Substitutions in a nanobody modelled against precorrin-2 dehydrogenase

The target is precorrin-2 dehydrogenase from a Syntrophomonadaceae bacterium, possibly a single domain of it: MIIGGGQVALRKAENLLEYDADIIVVSPRAEKGIESLAQLEKIIWHPRNFALDDLANAFLVFIATDDNRINKQISQLCKEAGILVNAVDDPENCDFYVPSVIRRNSLVLAVSTEGKSPLYAQKLRRELENIVTEAHGKFVDLLGEQRGIIKEKITDINVRQEVFRSLVYSDILELLEAGEEEKARERIRECMSFWLD

The starting nanobody, numbered sequentially along its chain, is: QVQLQESGGGLVQAGGSLRLSCAASGQTFSIYPMGWFRQAPGKEREFVALIFLSSGYTYYADSVQGRFTISRDNAETTVYLQMNSLKPEDTAVYYCAAEKYFKGIATRYFDYWGQGTQVTVSS

Co-folded model of the target and the binder:
């Protein structure tokens, strides 16, 4: 969720679209870029003031208004609701920074120091980028392809959990990192054939 | 690497019970499931039982279901096979085996094997 409709909010929405996020913008007025994204159905725009009920379905909140009093009030509400908040250009009201986010397809990592050290969060993010590679994103996609099949074919929750564990704690990721995608898919088929037989 | 050591084999009368143990040593952090196979004279090695060490989930061959129980002690990376209601057909060399990654129950999938322990069931 983005609260605000100015140029800061537009830049934030455009950056978040790179991550295939479901974006809701709440603002009584918005830049034409935000209106255009909403008309293209790339985002949802609620042309009104923020309301407490808007937090009910929010995963992350970006506060991009130009009023510091409103930004502090919304940040406090998010903290009370247990929702992660980023108040743009306000480190005291920021649980995370966008530069501290890594995205690999559907895999997203966010590093937060609760505003205590944005520089350390950025340093750690750069280190994690070397560990969490594009292969990790491909691995998540392959696991996701199996999830529907496992839920459809296997009703016992204990069996489902062991199937998921056997895929996660395999050498599939190592094979993907080595560029051996067909071997990775073969390993998945071998594992799945046992459980689905 | 990983070493597997079986113990507890021997001679027992039909209807009797026996408990096998398998202790793993070495790089045991790399073991995902452990299990048992057996080989009767003139036959191929066949699957008996498997336990996933992390969850305790168990899986049995049809021929031993309800008579054999596999269990674990993760503190020592040790697996047990409690064999009850033993039959002459259970006479075999019993092998402990382990996989690094679960791929199935075919013998070719198991990365580590013990030396085997003889179980003989007399009529």
């Amino acid at each position: 969720m983005i609260i605000g409709g100015g140029q800061v909010a537009l830049r934030k929405a455009e950056n978040l679209l790179e991550y295939d996020a479901d974006i809701i913008v709440v603002s009584p007025r918005a830049e034409k870029g935000i209106e255009s994204l909403a008309q293209l159905e790339k985002i949802i725009w609620h042309p009104r003031n923020f309301a407490l009920d808007d937090l009910a379905n929010a995963f992350l909140v970006f506060i991009a208004t130009d009023d510091n009093r409103i930004n502090k009030q919304i940040s406090q509400l998010c903290k009370e609701a247990g929702i992660l908040v980023n108040a743009v250009d306000d480190p005291e009201n920021c649980d995370f920074y966008v530069p501290s986010v890594i995205r690999r397809n559907s895999l997203v990592l966010a590093v937060s120091t609760e505003g205590k050290s944005p520089l350390y969060a950025q340093k750690l993010r750069r280190e994690l980028e070397n560990i969490v590679t594009e292969a990790h994103g491909k691995f998540v996609d392959l696991l996701g392809e199996q999830r529907g099949i496992i839920k459809e074919k296997i009703t016992d929750i204990n069996v489902r959990q062991e199937v998921f564990r056997s895929l996660v704690y395999s050498d599939i990721l190592e094979l993907l990192e080595a560029g051996e995608e067909e071997k990775a898919r073969e390993r998945i088929r071998e594992c799945m054939s046992f459980w689905l037989d | 690497q990983v070493q597997l050591q079986e113990s507890g084999g021997g001679l027992v009368q039909a209807g009797g019970s026996l408990r096998l143990s398998c202790a793993a040593s070495g790089q045991t952090f790399s073991i995902y499931p452990m299990g048992w196979f057996r080989q009767a004279p003139g036959k191929e090695r066949e699957f008996v039982a498997l336990i996933f060490l992390s969850s305790g989930y168990t899986y049995y061959a049809d021929s031993v279901q309800g008579r054999f129980t596999i269990s674990r002690d993760n503190a020592e990376t040790t697996v047990y096979l409690q064999m009850n209601s033993l039959k002459p057909e259970d006479t075999a060399v019993y092998y402990c085996a382990a996989e690094k990654y679960f791929k199935g129950i075919a013998t070719r999938y198991f990365d580590y094997w013990g030396q085997g322990t003889q179980v003989t069931v007399s009529s």

Every structure and binding effect described here is a computed prediction, not a measurement.

The first round makes S54D and S55Y in the nanobody's CDR2, where S54 rests against target R165 and S55 hydrogen-bonds to target E162. Predicted affinity is essentially unchanged, and the starting sequence remains the working design. D54 forms a salt bridge with R165, while Y55 lies against target Q161 and E162 and makes a backbone hydrogen bond to the latter. Other contacts appear too, but nanobody Y32 loses its hydrogen bond to the backbone of target S166, so gains and losses may cancel.

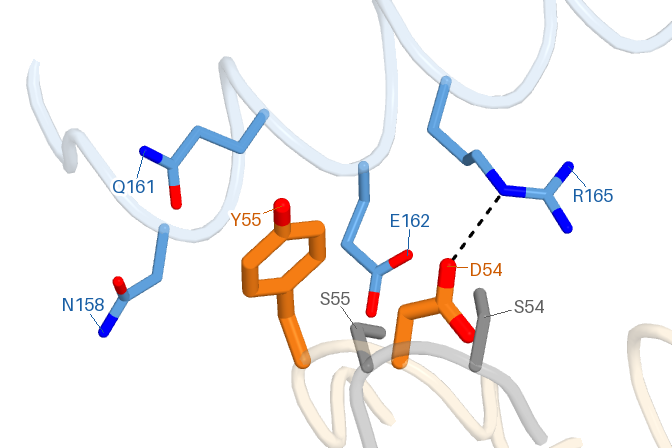
S55Y and S54D, with old side chains in gray, new ones in orange, and target N158, Q161, E162 and R165 in blue. Dashes in these pictures mark polar contacts in a single prediction; some don't hold up in repeat predictions, and the text doesn't count them.

Round 2 combines S54A and Y57K in CDR2 with F102R in CDR3. S54 touches target R165, Y57 covers target V159 and W195, and F102 sits against target S166, F194 and W195. The variant comes out behind in the prediction and is set aside. It cannot be placed reliably on the target, plausibly because charged side chains replace the rings that cover a largely nonpolar patch.

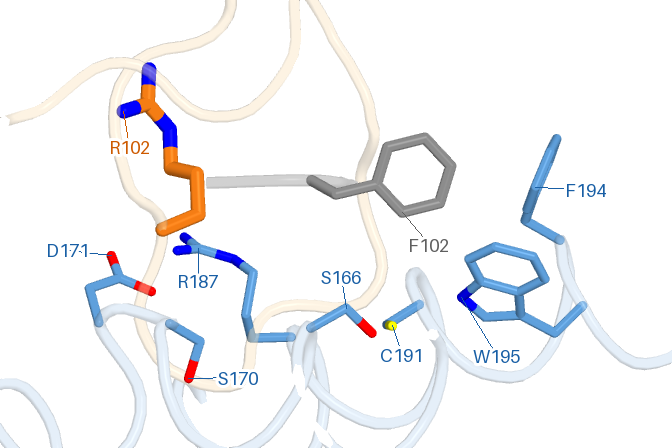
F102R, laid onto the earlier design's pose, with target S166, F194 and W195.

Round 3 tries Y57T and F102S at the same aromatic positions, together with Y101F in CDR3, whose tyrosine lies along target Y169, S170 and D171. The calculation disfavors this set, and the working design stands. The binding geometry is uncertain. Threonine and serine are probably too small to cover target W195, although the missing hydroxyl at position 101 could also matter.

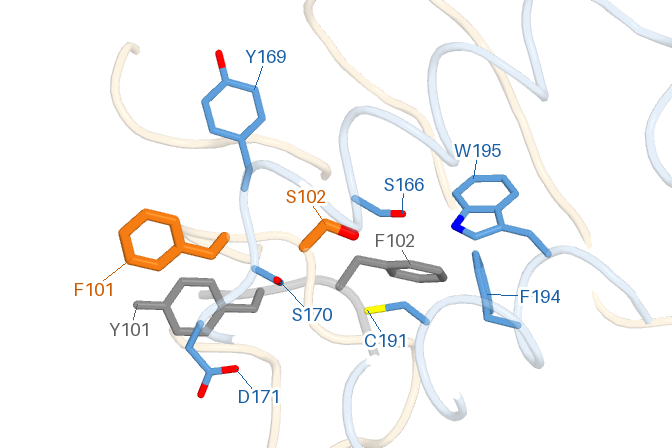
F102S and Y101F beside target Y169, D171, F194 and W195.

In round 4, Y59H changes a CDR2 residue touching target F194, and K103I changes a CDR3 residue touching target R187. The pair is predicted to strengthen binding and enters the working design. H59 keeps the F194 contact, I103 lies against both R187 and target E190, and nanobody Y109 gains a hydrogen bond to E190. Isoleucine may help by removing a positive charge beside the arginine while packing against its aliphatic stem, but its effect cannot be separated from that of H59.

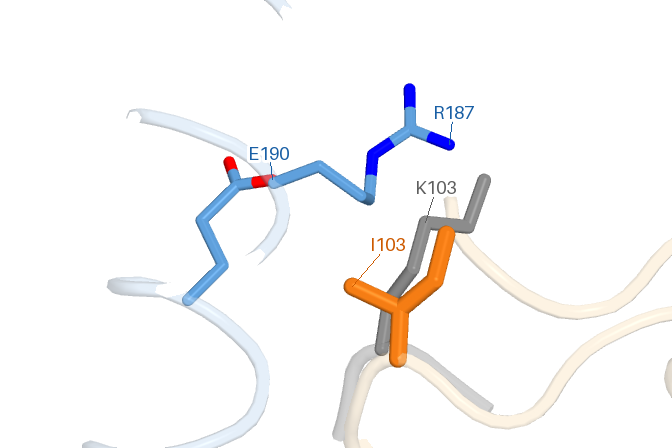
K103I with target R187 and E190.

Round 5 pairs P33V, at a CDR1 position without steady target contact, with I103P, which replaces the isoleucine against target R187 and E190. Predicted affinity decreases sharply, so neither is kept. No dependable model of the complex emerges. Either substitution could alter loop shape, since one removes a proline's backbone constraint and the other imposes one.

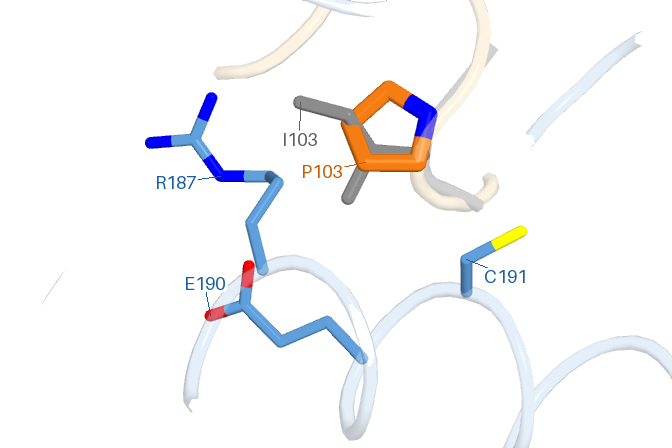
I103P near target R187, E190 and C191.

Round 6 makes G104S and Y109D in CDR3. G104 grazes target F194, and Y109 hydrogen-bonds to target E190. This variant is predicted to bind much more weakly and is discarded. Its position on the target is unresolved, but aspartate would be expected to repel E190, and the loop may need glycine's flexibility or small size at 104.

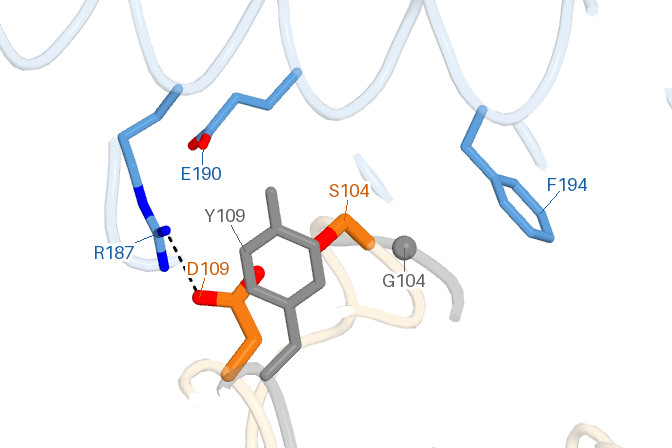
Y109D and G104S with target R187, E190 and F194.

Round 7 brings together F52R and S54I in CDR2 with Y109W in CDR3. F52 lies against target E162 and W195, S54 now only brushes target R165, and Y109 bonds to target E190. The calculation strongly disfavors the combination, leaving the working design as it is. With no trustworthy structure, the cause is open: arginine could pair with E162 but gives up the ring beside W195, and tryptophan lacks tyrosine's hydroxyl.

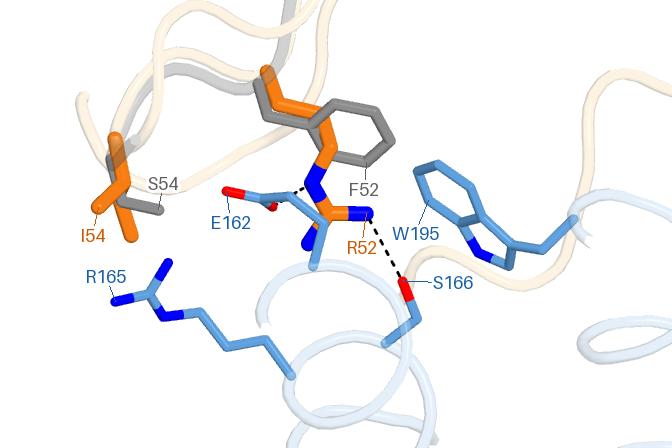
F52R and S54I among target E162, R165, S166 and W195.

The substitutions of round 8 are S54Q, at the serine lightly touching target R165, and Y101K, at the tyrosine resting on target S170 and D171. They come out far behind in the prediction and are dropped. The model settles on no clear arrangement. Although lysine might seem suited to D171, a flexible chain may be a poor replacement for a flat ring, and the longer glutamine may add to the cost.

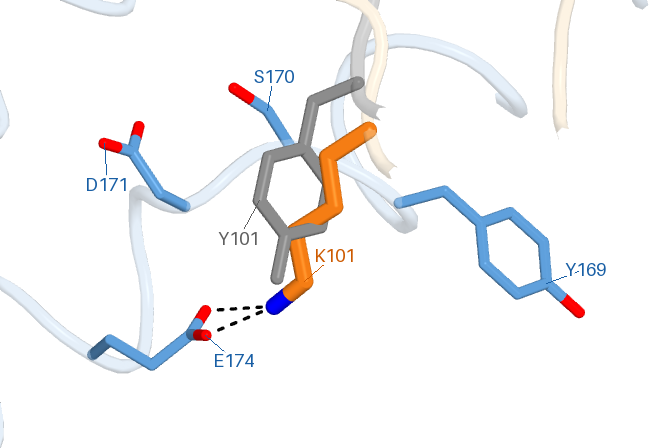
Y101K beside target Y169, S170, D171 and E174.

Round 9 tests P33G in CDR1 and R108K in CDR3. P33 has no steady contact, and R108 only skims target E190. Predicted affinity increases, and both are carried forward. Neither new residue touches the target more than its predecessor. Instead, nanobody S54 gains a hydrogen bond to target R165 and Y109 settles against E190, while nanobody Y32 loses a hydrogen bond to target E162 and Y57 leaves target V159. A small readjustment of the loops is possible, but the contacts do not clearly explain the gain.

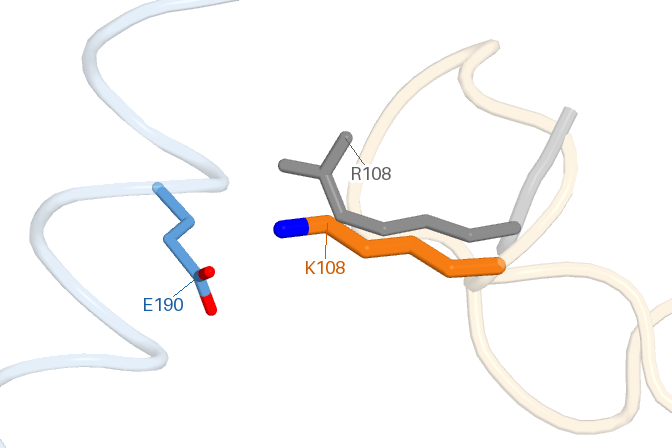
R108K with target E190.

Round 10 alters CDR3 with K100N, F102Y and I103F. K100 makes no lasting contact, F102 meets target S166, F194 and W195, and I103 meets target R187 and E190. The set is predicted to weaken binding greatly and is not adopted. The complex is too uncertain to inspect, though a hydroxyl at 102 could be costly to bury and a ring at 103 could crowd its neighbors.

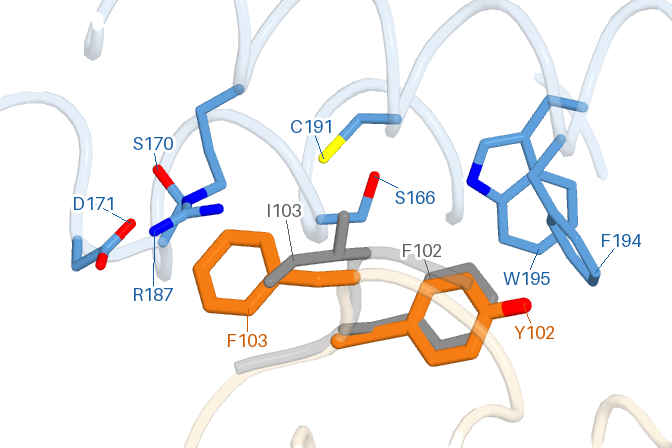
F102Y and I103F near target S166, R187, F194 and W195.

In round 11, Y57K replaces the CDR2 ring now lying against target E162 and W195, and G104L replaces the CDR3 glycine at the edge of target F194. The variant falls far behind in the prediction, and the working design is retained. No reliable placement is found. Any attraction between lysine and E162 may not repay the lost ring, and leucine may not fit where glycine does.

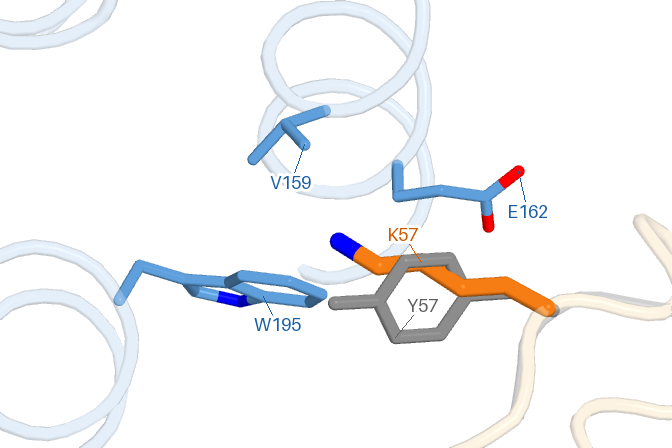
Y57K, laid onto the earlier design's pose, with target V159, E162 and W195.

Round 12 joins F29S and Y32F in CDR1 to I103P in CDR3. F29 has no steady contact, and I103 touches target R187 and E190. Y32 lies along target R165, S166 and Y169 and hydrogen-bonds to the S166 backbone. The variant is predicted to bind more weakly and is left behind. S29 makes no steady contact either, F32 keeps the packing but cannot form the hydrogen bond, P103 touches only R187, and nanobody S54 loses its bond to R165. These losses probably explain the decline. Proline at 103 is nevertheless compatible with a defined complex here, suggesting that P33V contributed in round 5.

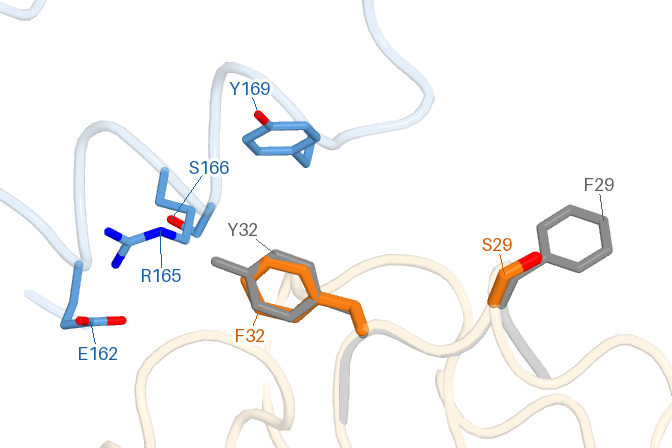
Y32F and F29S with target E162, R165, S166 and Y169.

Round 13 changes an aromatic residue in each loop through Y32F, F52D and Y101E. Y32 bonds to the target S166 backbone, F52 contacts target E162 and W195, and Y101 contacts target S170 and D171 while hydrogen-bonding to target E174. Predicted affinity decreases steeply, and none is kept. The binding mode is undetermined, but both new carboxylates would face acidic target residues, making repulsion a likely cause.

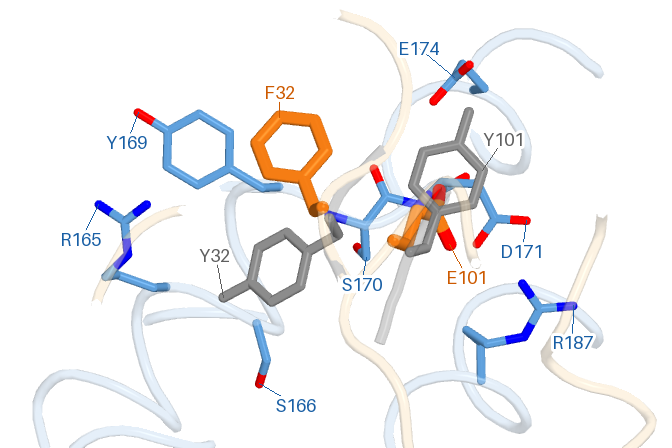
Y101E and Y32F, laid onto the earlier design's pose, with target S166, Y169, D171 and E174.

Round 14 introduces F52H in CDR2 and I103E and I105W in CDR3. F52 touches target E162 and W195, I103 touches target R187 and E190, and I105 rests on target F194. The calculation heavily disfavors them, so the working design is unchanged. No convincing complex results. Glutamate could attract R187 yet repel E190, histidine is more polar than phenylalanine, and tryptophan may be too bulky beside F194.

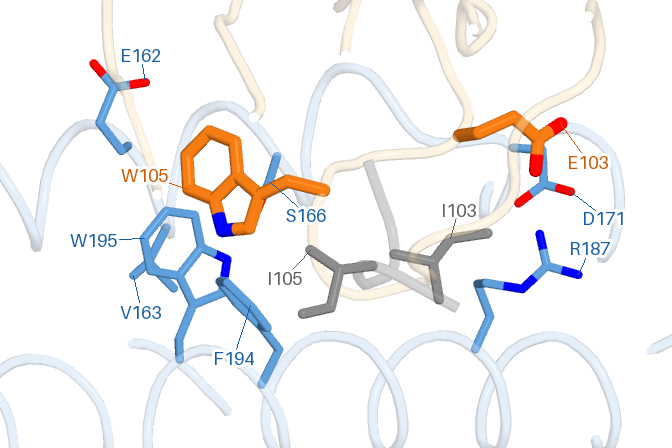
I103E and I105W, laid onto the earlier design's pose, with target R187, F194 and W195.

Round 15 makes F29S in CDR1 and E99Q and T107P in CDR3, all at positions lacking steady target contact. This variant comes out ahead in the prediction and becomes the working design. The new residues also stay clear of the target, so contacts offer no explanation. Proline might stiffen CDR3, and glutamine removes a negative charge from a nanobody facing several acidic residues, but both ideas are conjecture.

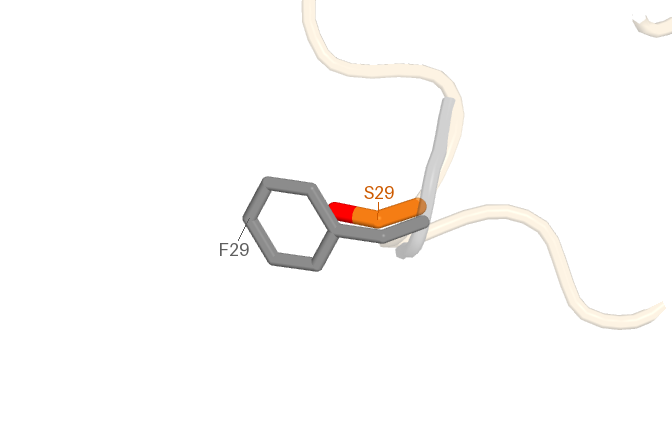
F29S, with no target residue close enough to be drawn.

Round 16 places S55K and Y57R in CDR2, where S55 hydrogen-bonds to target E162 and Y57 lies against E162 and target W195. The pair is predicted to weaken binding markedly and is not retained. K55 makes no steady contact, and R57 touches target V159 and E162 but leaves W195. Nanobody Y32 gains a hydrogen bond to E162 and contact with target S166, apparently too little to compensate. Since S55Y is tolerated in round 1 and every variant lacking Y57 falls behind, the lost ring is the likelier cause.

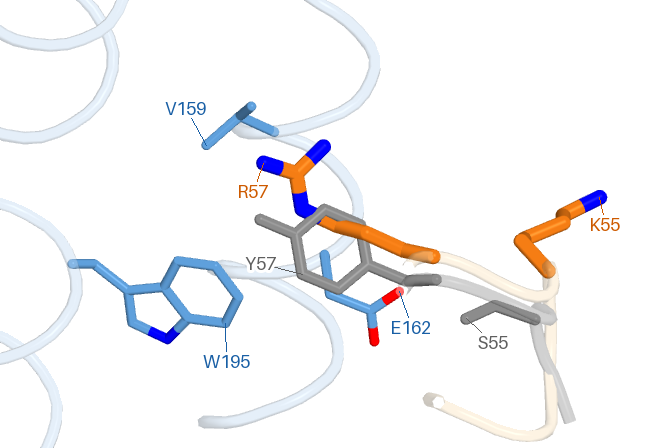
Y57R and S55K with target V159, E162 and W195.

In round 17, I103K restores the original lysine in place of the isoleucine against target R187 and E190, and I105W enlarges the residue on target F194. The variant is predicted to bind far more weakly and is set aside. Its geometry cannot be established. The starting design forms a defined complex with K103, so suspicion falls mainly on the tryptophan, which is shared with round 14.

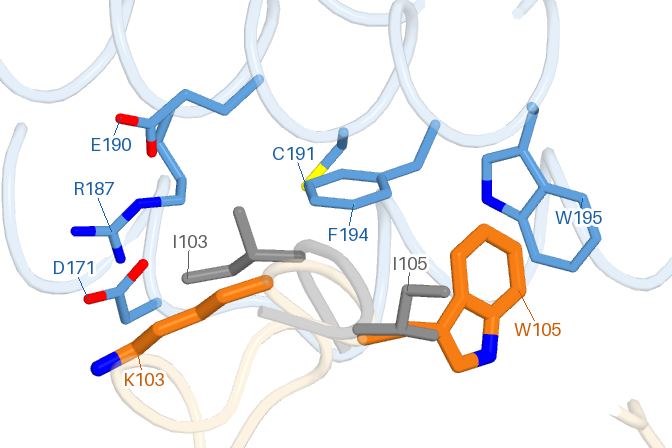
I103K and I105W near target R187, E190, F194 and W195.

Round 18 makes F52Y, at the CDR2 ring against target E162 and W195, and Y109H, at the CDR3 tyrosine that lies against and hydrogen-bonds to target E190. Both are dropped, as the pair is strongly disfavored by the calculation. Y52 preserves its contacts and nanobody H59 gains one with target W195, but H109 hardly reaches E190. The lost hydrogen bond is the most visible explanation, although the added hydroxyl at 52 may also carry a penalty.

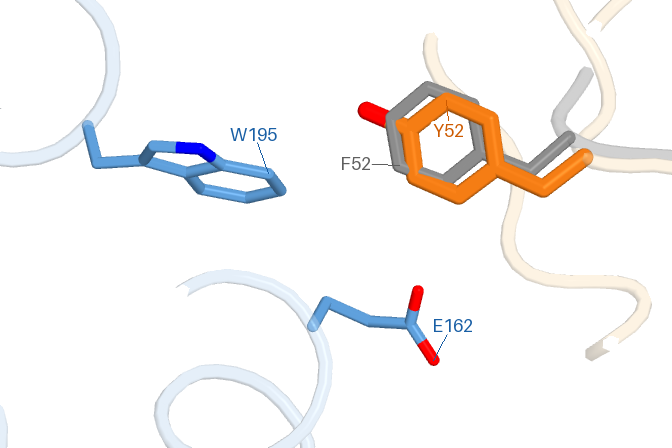
F52Y with target E162 and W195.

The best design overall is that of round 15, which carries F29S, P33G, Y59H, E99Q, K103I, T107P and R108K. It has a confidently modelled interface and is predicted to bind much more tightly than the starting nanobody. Its sequence is: QVQLQESGGGLVQAGGSLRLSCAASGQTSSIYGMGWFRQAPGKEREFVALIFLSSGYTHYADSVQGRFTISRDNAETTVYLQMNSLKPEDTAVYYCAAQKYFIGIAPKYFDYWGQGTQVTVSS

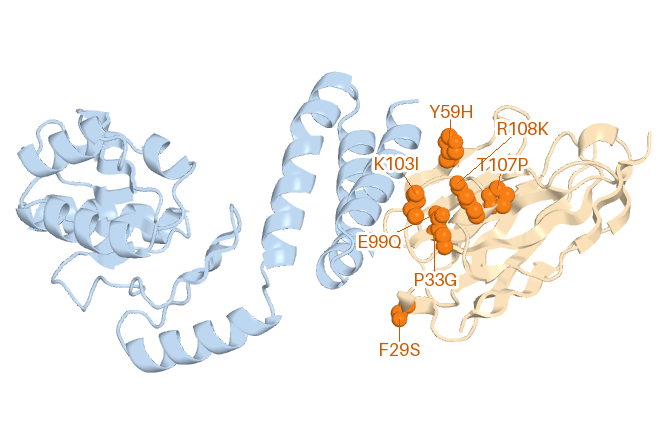
The whole final complex, with the target pale blue, the nanobody pale orange, and side chains that differ from the start as orange spheres.

Because substitutions are always tested in groups, the preferences at single positions remain inferences. The predictions favor a nanobody that covers F194 and W195, on the target's mostly helical binding surface, with the rings of F52, Y57 and F102, supported by H59 and a medium-sized nonpolar side chain such as I105. Around this center they favor tyrosines: nanobody Y32 bonding to the target S166 backbone, Y101 lying on target S170 and D171, and Y109 bonding to target E190. Isoleucine suits nanobody position 103, against target R187 and E190. Serines at 54 and 55 supply hydrogen bonds to target R165 and E162, though aspartate and tyrosine together do about as well in the calculation.

The predictions argue against trading the rings at 52, 57, 101 and 102 for charged or small side chains, even where an opposite charge lies nearby. They also discourage acidic residues facing target E162, D171 or E190, enlargement of nanobody G104 or I105, and loss of the hydroxyls of Y32 and Y109. The favored designs leave the main aromatic contacts intact and vary the interface's edge and the loop residues behind it.